# Tuning an antibody Fv against a Thermomonospora anti-anti-sigma factor

Target sequence: MSELPDFDDGSLRIERTVRPFGLSLAGEIDDLTYPALVSALDRLAAEPEYGDLHLDLSRVGFCDLAGLRAMVGLAERLEAGRRVVLHAPAPPLRTVLHVVGWDDVRGLVVEG

Starting Fv, heavy and light chains: VH: QVQLQQSGPELVKPGASVKISCKASGYTFTNGQISWVKQRPGEGPEWIGRIFPWNGNTSSTGKFKDKATLTADKSSNTAYIHLSSLTSEDSAVYFCARDSSSSGFGYWGQGTTLTVSS VL: DIQMTQSPASLSASVGEAVTITCRLSENTGNLVAWYQQKQGKSPQLLVYRASRLAEGVPSRFSGSGSGTQFSLKINSLQPEDFGTYYCQHYGLDSSTFGGGTKLEIK

Predicted complex (target, then binder):
Amino acid sequence: MSELPDFDDGSLRIERTVRPFGLSLAGEIDDLTYPALVSALDRLAAEPEYGDLHLDLSRVGFCDLAGLRAMVGLAERLEAGRRVVLHAPAPPLRTVLHVVGWDDVRGLVVEG
Amino acid sequence: QVQLQQSGPELVKPGASVKISCKASGYTFTNGQISWVKQRPGEGPEWIGRIFPWNGNTSSTGKFKDKATLTADKSSNTAYIHLSSLTSEDSAVYFCARDSSSSGFGYWGQGTTLTVSS
Amino acid sequence: DIQMTQSPASLSASVGEAVTITCRLSENTGNLVAWYQQKQGKSPQLLVYRASRLAEGVPSRFSGSGSGTQFSLKINSLQPEDFGTYYCQHYGLDSSTFGGGTKLEIK
Repeated sequence: MSELPDFDDGSLRIERTVRPFGLSLAGEIDDLTYPALVSALDRLAAEPEYGDLHLDLSRVGFCDLAGLRAMVGLAERLEAGRRVVLHAPAPPLRTVLHVVGWDDVRGLVVEG
Repeated sequence: QVQLQQSGPELVKPGASVKISCKASGYTFTNGQISWVKQRPGEGPEWIGRIFPWNGNTSSTGKFKDKATLTADKSSNTAYIHLSSLTSEDSAVYFCARDSSSSGFGYWGQGTTLTVSS
Repeated sequence: DIQMTQSPASLSASVGEAVTITCRLSENTGNLVAWYQQKQGKSPQLLVYRASRLAEGVPSRFSGSGSGTQFSLKINSLQPEDFGTYYCQHYGLDSSTFGGGTKLEIK
């Protein structure tokens, strides 16, 4: 059975995940959906959890620089030893992370 | 400048197949998705489906699942629609468009006229 | 499936007049409604997205409004270049549906 998503306005869908602990995102991250992304990231980070935060980007068709920065910023705010794991970002997003040096940020891991 | 350049008009016989191309330029082809739209003379546009070029994933309406196959070639920045078992009902102009779930279809190809005639 | 009922099907108006075209959706899906202008023999051109946001380069005489299941495109002070066919569209993450169109003739 599916549960109600954490956010869904038809342009961006955000669902809380358990295994792994994190969020699954689908659609587009831009200036119009950015507030929803930030709110979901903040709520995720506020959970009483000790492990890594997993963000599944495999269904994200577009993400602007600000959205990507918000996810990287989450990693920078986490306690030492915890990480944000970005799963399956589209090739353009992976390239941006590399070019700007964000794939070297402590607490950020890119997989898939 | 975002541009979508489609292949030229096609005149084909019933029962044949055709492949229409849509070459993208002016943006990173793997960033976003491409939709295909059918428009018969005197009628409104009809959405066929979309493709995510970077992973090849597609979705389409049930009406078109046995008629149209969507593909993309990342090396040539080109999306394709393959239409099979053509009948006169398939005669239409076919458009590709850059598809955004946030801001709609902002950029369109020029259209490809398909005429199926016996 | 979301059905879109666009009205009127055709409309005749003079240069300088204001016109309104409406689109009704079979269910409330938020504000992911776009409007397009299509000239004979050309591809559609985006005018409005997210119900009320003007696309880049679109003259300010065009405006979109609406919420829930009722959406409108208004053209203030019609110009000769505004004749053509107008379409509404529901779009989004899952699917897309177009309205039946409104043919606007300028007299």

The site on this anti-anti-sigma factor includes a loop around Gly10 and Ser11, neighbouring Arg13, an acidic stretch with Glu28 and Asp30, and a patch formed by Ser58 to Phe62 and Ala90 to Pro92. Numbering is sequential along each chain, not an antibody scheme. All structures and binding effects here are model predictions, not experimental findings.

## Step 1: heavy-chain Asn31 to Ser, light-chain Leu32 to Asp

Heavy-chain Asn31 rests against target Pro92, and light-chain Leu32 covers target Gly10 and Ser11. With these changes, interaction is predicted to be strongly disfavoured, and no reliable pose emerges. The new carboxylate may clash with nearby target Asp9, though either change could be responsible.

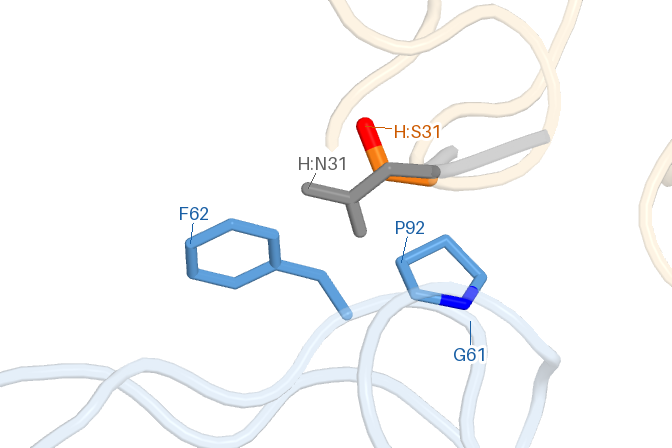
Heavy-chain Asn31 (gray) to Ser (orange), overlaid on the earlier pose, with target Gly61, Phe62 and Pro92 in blue. Throughout, dashed lines are the polar contacts of just the one model drawn; the discussion ignores those that don't recur across predictions.

## Step 2: heavy-chain Ser100 to Leu

Ser100 hydrogen-bonds to target Glu28. In the Leu variant, the modelled hold is weaker and the pose uncertain. Leucine has no hydroxyl to offer the carboxylate, which probably explains the loss.

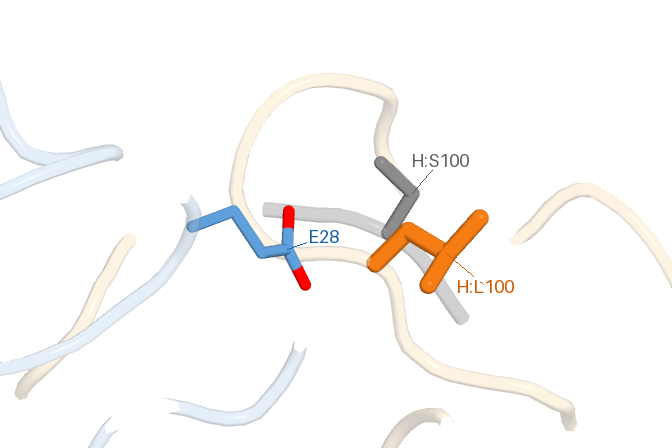
Heavy-chain Ser100 to Leu, with target Glu28.

## Step 3: heavy-chain Gly32 to Arg and Ser101 to Pro

Gly32 makes a backbone hydrogen bond with target Gly61, while Ser101 hydrogen-bonds to target Ser11. Once both changes are in, predicted affinity is higher, making this the best design so far.

Arg32 forms a salt bridge with target Glu28 and leans on Phe62. Pro101 gives up the serine's hydrogen bonds but fits against target Ser11 and Glu28. Charge pairing and a stiffer loop could both contribute.

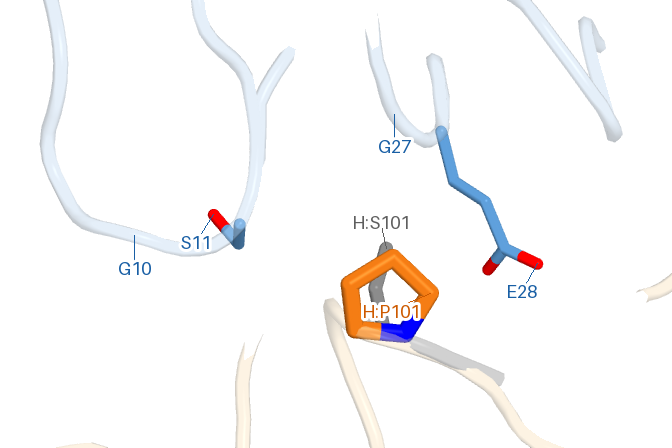
Heavy-chain Ser101 to Pro, with target Gly10, Ser11, Gly27 and Glu28.

## Step 4: heavy-chain Phe52 to Leu and Ser100 to Asp, light-chain Asp94 to Asn

Phe52 lies along target Arg59 to Gly61, Ser100 bonds to target Glu28, and Asp94 pairs with target Arg13. Here, predicted interaction is heavily disfavoured, with no dependable pose. Plausibly, Asp100 repels target Glu28 while neutral Asn94 forfeits the salt bridge.

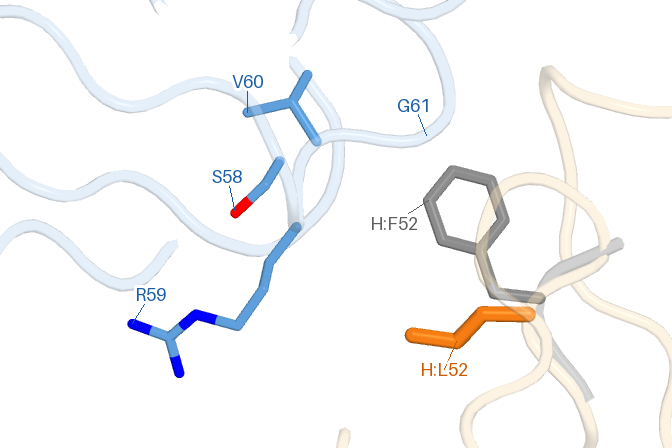
Heavy-chain Phe52 to Leu, overlaid on the earlier pose, with target Ser58 to Gly61.

## Step 5: heavy-chain Arg32 to Ile, light-chain Leu32 to Phe

Heavy-chain Arg32 contacts target Glu28 and Phe62, and light-chain Leu32 meets target Gly10 and Ser11. The variant's computed hold is much weaker, and its placement is unresolved. Isoleucine cannot form the salt bridge, and phenylalanine may crowd the target loop.

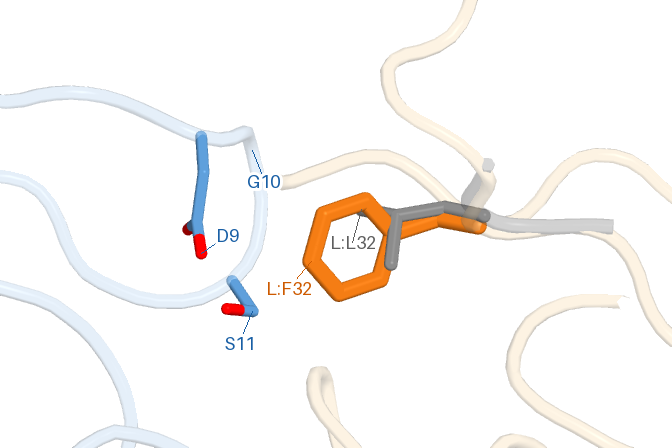
Light-chain Leu32 to Phe, overlaid on the earlier pose, with target Asp9 to Ser11.

## Step 6: heavy-chain Ser102 to Thr

Ser102 hydrogen-bonds to target Asp30. With Thr in place, expected affinity is about the same, so the change is not adopted. Thr102 touches target Ser11 and Asp30 without that bond, perhaps an even trade.

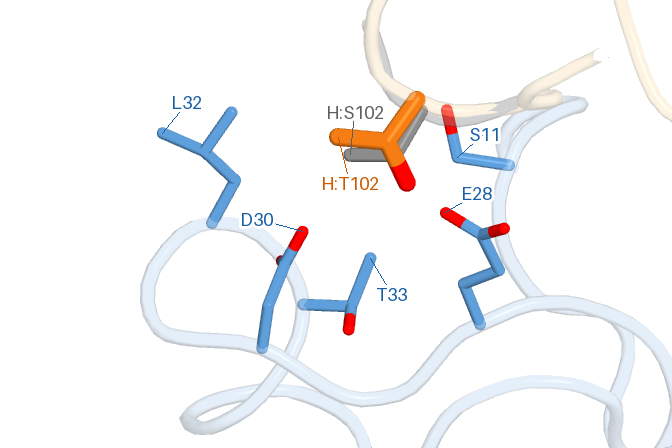
Heavy-chain Ser102 to Thr, with target Ser11, Glu28 and Asp30.

## Step 7: heavy-chain Ser102 to Thr, light-chain Gly30 to Tyr and Leu32 to Thr

Ser102 bonds to target Asp30, Gly30 has no lasting contact, and light-chain Leu32 covers target Gly10 and Ser11. Interaction is predicted to be favoured, and all three changes carry forward.

Tyr30 spreads across target Asp8 to Gly10, light-chain Thr32 still touches target Gly10, and Thr102 hydrogen-bonds to target Glu28 and Asp30. Since Thr102 alone is neutral, the light-chain changes probably matter, perhaps through the ring's added surface.

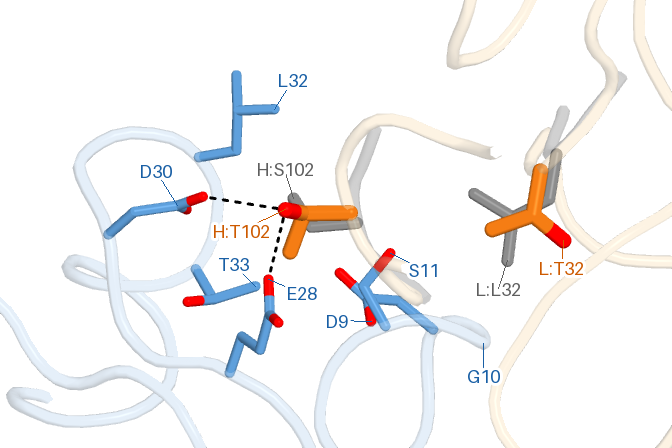
Heavy-chain Ser102 to Thr and light-chain Leu32 to Thr, with target Asp9 to Ser11, Glu28 and Asp30.

## Step 8: heavy-chain Thr28 to Asp, light-chain Leu93 to Met

Thr28 touches target Pro92. Leu93 lies along target Gly10 to Arg13, with a backbone bond to Gly10. The modelled hold in this variant is weaker.

Both replacements keep those contacts, and Met93 also reaches target Ala26. However, a backbone hydrogen bond between heavy-chain Asn31 and target Phe62 disappears, suggesting that the heavy-chain loop shifts.

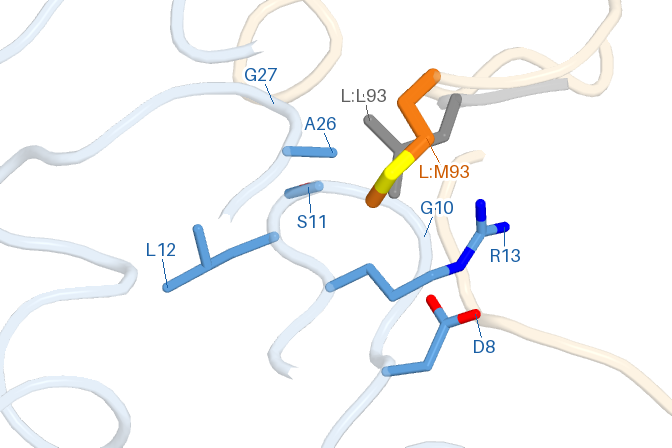
Light-chain Leu93 to Met, with target Gly10 to Arg13 and Ala26.

## Step 9: heavy-chain Arg32 to Gly and Pro101 to Ser

Arg32 pairs with target Glu28 and touches Phe62, while Pro101 nestles against target Ser11, Gly27 and Glu28. With both reverted, predicted affinity is lower.

Gly32 regains its bond to target Gly61, and Ser101 bonds to target Ser11 and Glu28. These apparently cannot replace the salt bridge, the proline's fit and the Asn31 backbone bond, which also goes.

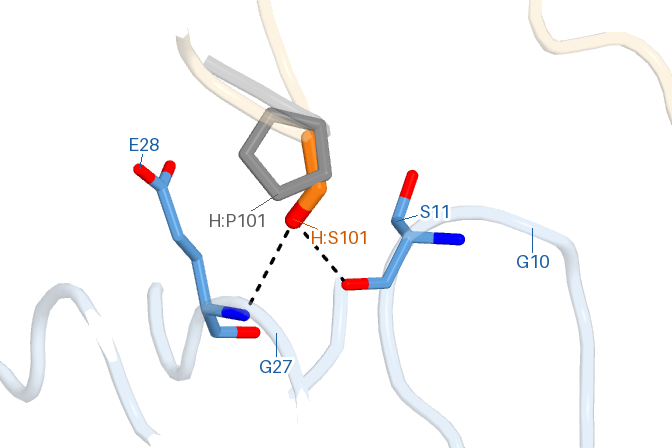
Heavy-chain Pro101 to Ser, with target Gly10, Ser11, Gly27 and Glu28.

## Step 10: heavy-chain Asn31 to His and Phe52 to Trp

Asn31 bonds to target Phe62 and touches Pro92, while Phe52 contacts target Val60 and Gly61. Computed interaction is disfavoured under this pair. His31 retains only the Pro92 contact, and Trp52 finds no stable partner. The larger side chains may fit this patch poorly.

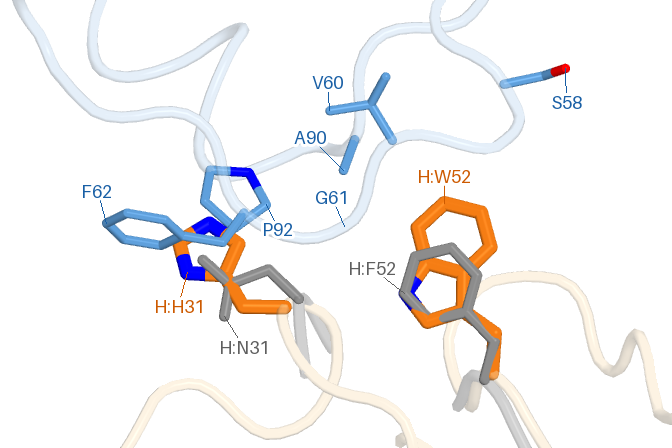
Heavy-chain Asn31 to His and Phe52 to Trp, with target Val60 to Phe62 and Pro92.

## Step 11: heavy-chain Thr28 to Gly, light-chain Arg53 to Lys

Thr28 meets target Pro92, and Arg53 lies against target Leu32. The variant's predicted hold is weaker. Lys53 preserves its contact, but Gly28 does not, and the Asn31 backbone bond is lost. That points tentatively to the missing threonine side chain.

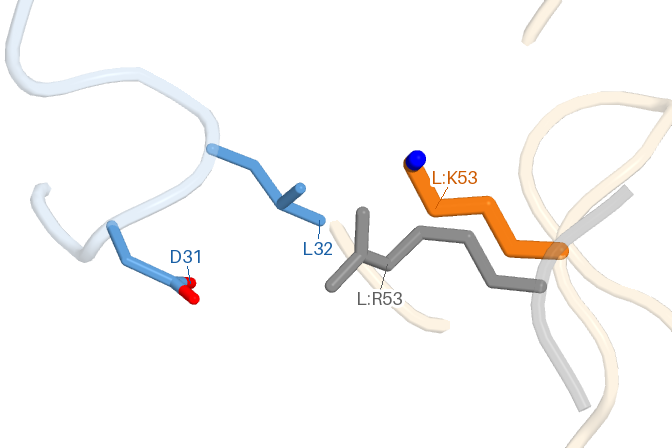
Light-chain Arg53 to Lys, with target Asp31 and Leu32.

## Step 12: heavy-chain Thr28 to Tyr and Ser100 to Val, light-chain Arg53 to His

The original residues contact target Pro92, Glu28 and Leu32, respectively. Once all three are replaced, expected affinity is far lower.

Tyr28 and His53 make no consistent contact, Val100 only grazes target Glu28, and light-chain Leu93 loses its backbone bond. As in step 2, removing the Ser100 hydroxyl likely contributes.

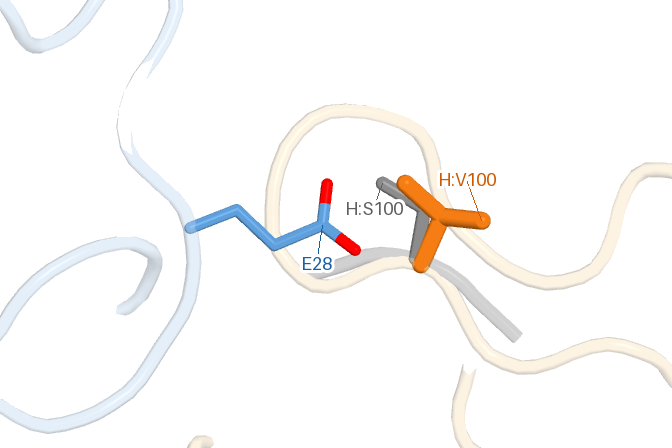
Heavy-chain Ser100 to Val, with target Glu28.

## Step 13: heavy-chain Arg32 to Gly and Thr102 to Ser

Both original residues engage target Glu28, with Arg32 also reaching Phe62 and Thr102 reaching Ser11 and Asp30. Interaction is predicted to be disfavoured.

Gly32 hardly reaches target Gly61, and Ser102 bonds only to target Asp30. Given step 6, the lost salt bridge is the likelier cause.

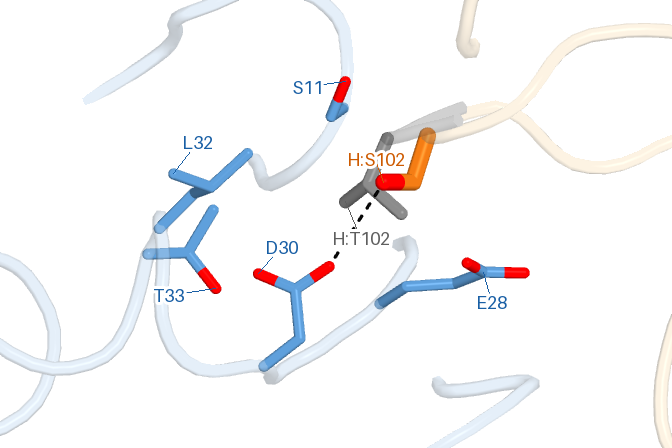
Heavy-chain Thr102 to Ser, with target Ser11, Glu28 and Asp30.

## Step 14: heavy-chain Thr102 to Ile, light-chain Thr32 to Leu

Thr102 hydrogen-bonds to target Glu28 and Asp30, and light-chain Thr32 touches target Gly10. The modelled hold is much weaker, with no trustworthy pose. Earlier designs accommodate the leucine, so suspicion falls on isoleucine, a nonpolar group facing carboxylates.

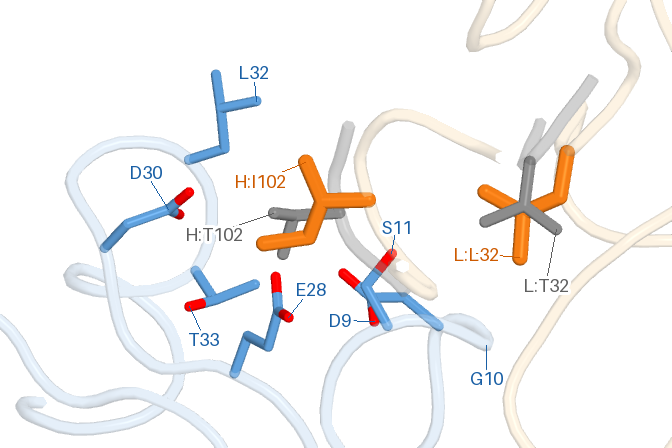
Heavy-chain Thr102 to Ile and light-chain Thr32 to Leu, with target Gly10, Glu28 and Asp30.

## Step 15: heavy-chain Thr28 to Ile, light-chain Tyr30 to Trp and Leu93 to Phe

Thr28 touches target Pro92, Tyr30 covers target Asp8 to Gly10, and Leu93 follows target Gly10 to Arg13. With these changes, predicted affinity is far lower.

Ile28 and Trp30 keep their contacts, and Trp30 even bonds to the target Asp8 backbone. Phe93 shifts toward target Ala26, leaving Ser11 and Leu12, and the Asn31 backbone bond goes. The ring may fit badly, but the contacts hardly explain so large a drop.

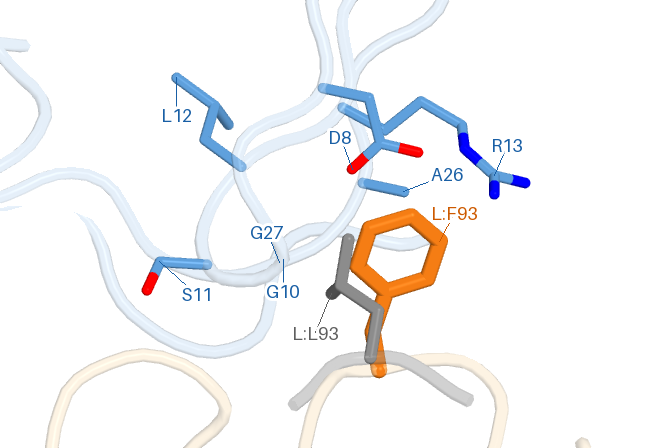
Light-chain Leu93 to Phe, with target Gly10 to Arg13 and Ala26.

## Step 16: heavy-chain Thr102 to Ser, light-chain Tyr30 to Gly and Leu93 to Phe

Thr102 bonds to target Glu28 and Asp30, while Tyr30 and Leu93 together span target Asp8 to Arg13. Computed interaction is strongly disfavoured.

Ser102 merely brushes the target, Gly30 loses contact, and Phe93 lacks the backbone bond to target Gly10. The grip on that loop probably loosens from both sides.

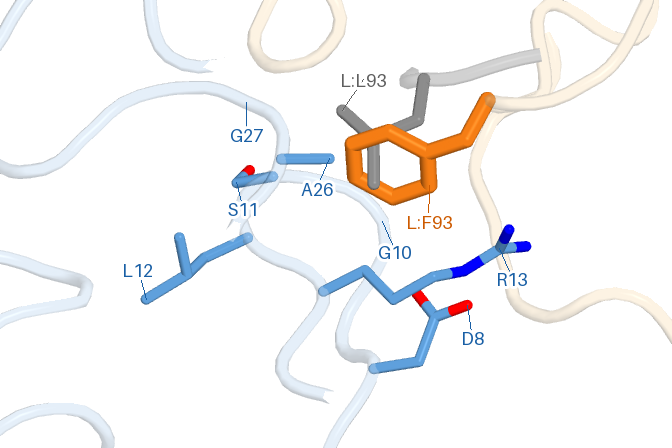
Light-chain Leu93 to Phe, with target Gly10 to Arg13, Ala26 and Gly27.

## Step 17: heavy-chain Phe52 to Tyr

Phe52 rests on target Val60 and Gly61. In the Tyr variant, the predicted hold is stronger, and the change is kept.

Tyr52 itself makes no lasting contact. Instead, heavy-chain Trp54 leaves target Pro91, takes over Val60 and Gly61, and bonds to the Ser58 backbone, while Thr102 loses its bond to target Asp30. The benefit may come indirectly, through repositioning Trp54.

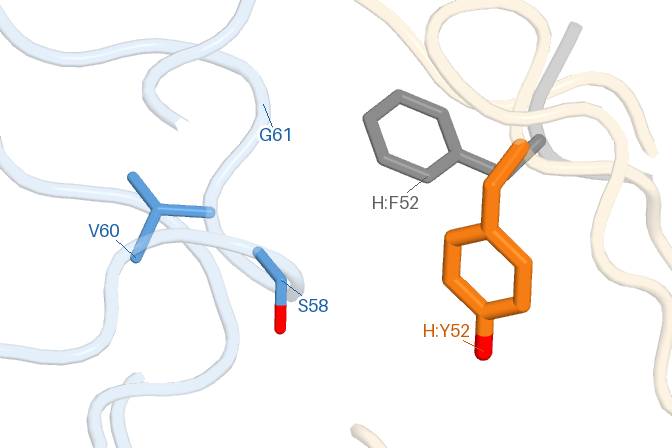
Heavy-chain Phe52 to Tyr, with target Ser58, Val60 and Gly61.

## The resulting design

The best design overall comes from step 17: VH: QVQLQQSGPELVKPGASVKISCKASGYTFTNRQISWVKQRPGEGPEWIGRIYPWNGNTSSTGKFKDKATLTADKSSNTAYIHLSSLTSEDSAVYFCARDSPTSGFGYWGQGTTLTVSS VL: DIQMTQSPASLSASVGEAVTITCRLSENTYNTVAWYQQKQGKSPQLLVYRASRLAEGVPSRFSGSGSGTQFSLKINSLQPEDFGTYYCQHYGLDSSTFGGGTKLEIK

It carries heavy-chain Arg32, Tyr52, Pro101 and Thr102, plus light-chain Tyr30 and Thr32. Its predicted binding is far better than at the start, with a confidently modelled interface.

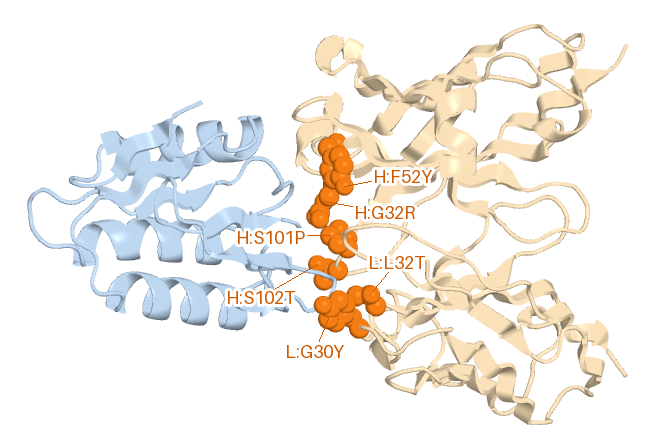
The final complex, with target pale blue, binder pale orange and changed side chains as orange spheres.

## What this target wants

At target Glu28, the predictions favour a positive charge at heavy-chain 32 and small hydroxyl side chains at heavy-chain 100 and 102, with proline between them. Variants with nonpolar residues at 100 or 102, or an acid at 100, fare poorly.

Along target Asp8 to Arg13, they favour light-chain Tyr30, compact Thr32 and aliphatic Leu93, flanked by light-chain salt bridges from Arg50 to target Asp9 and from Asp94 to target Arg13. Asp or Phe at light-chain 32 and Phe at 93 look best avoided, though none is tested alone.

Around target Ser58 to Phe62 and Pro92, they favour keeping heavy-chain Thr28, Asn31 and Trp54, with Tyr at 52. Preserving backbone hydrogen bonds to target Phe62 and Gly10 appears more useful than simply adding bulk.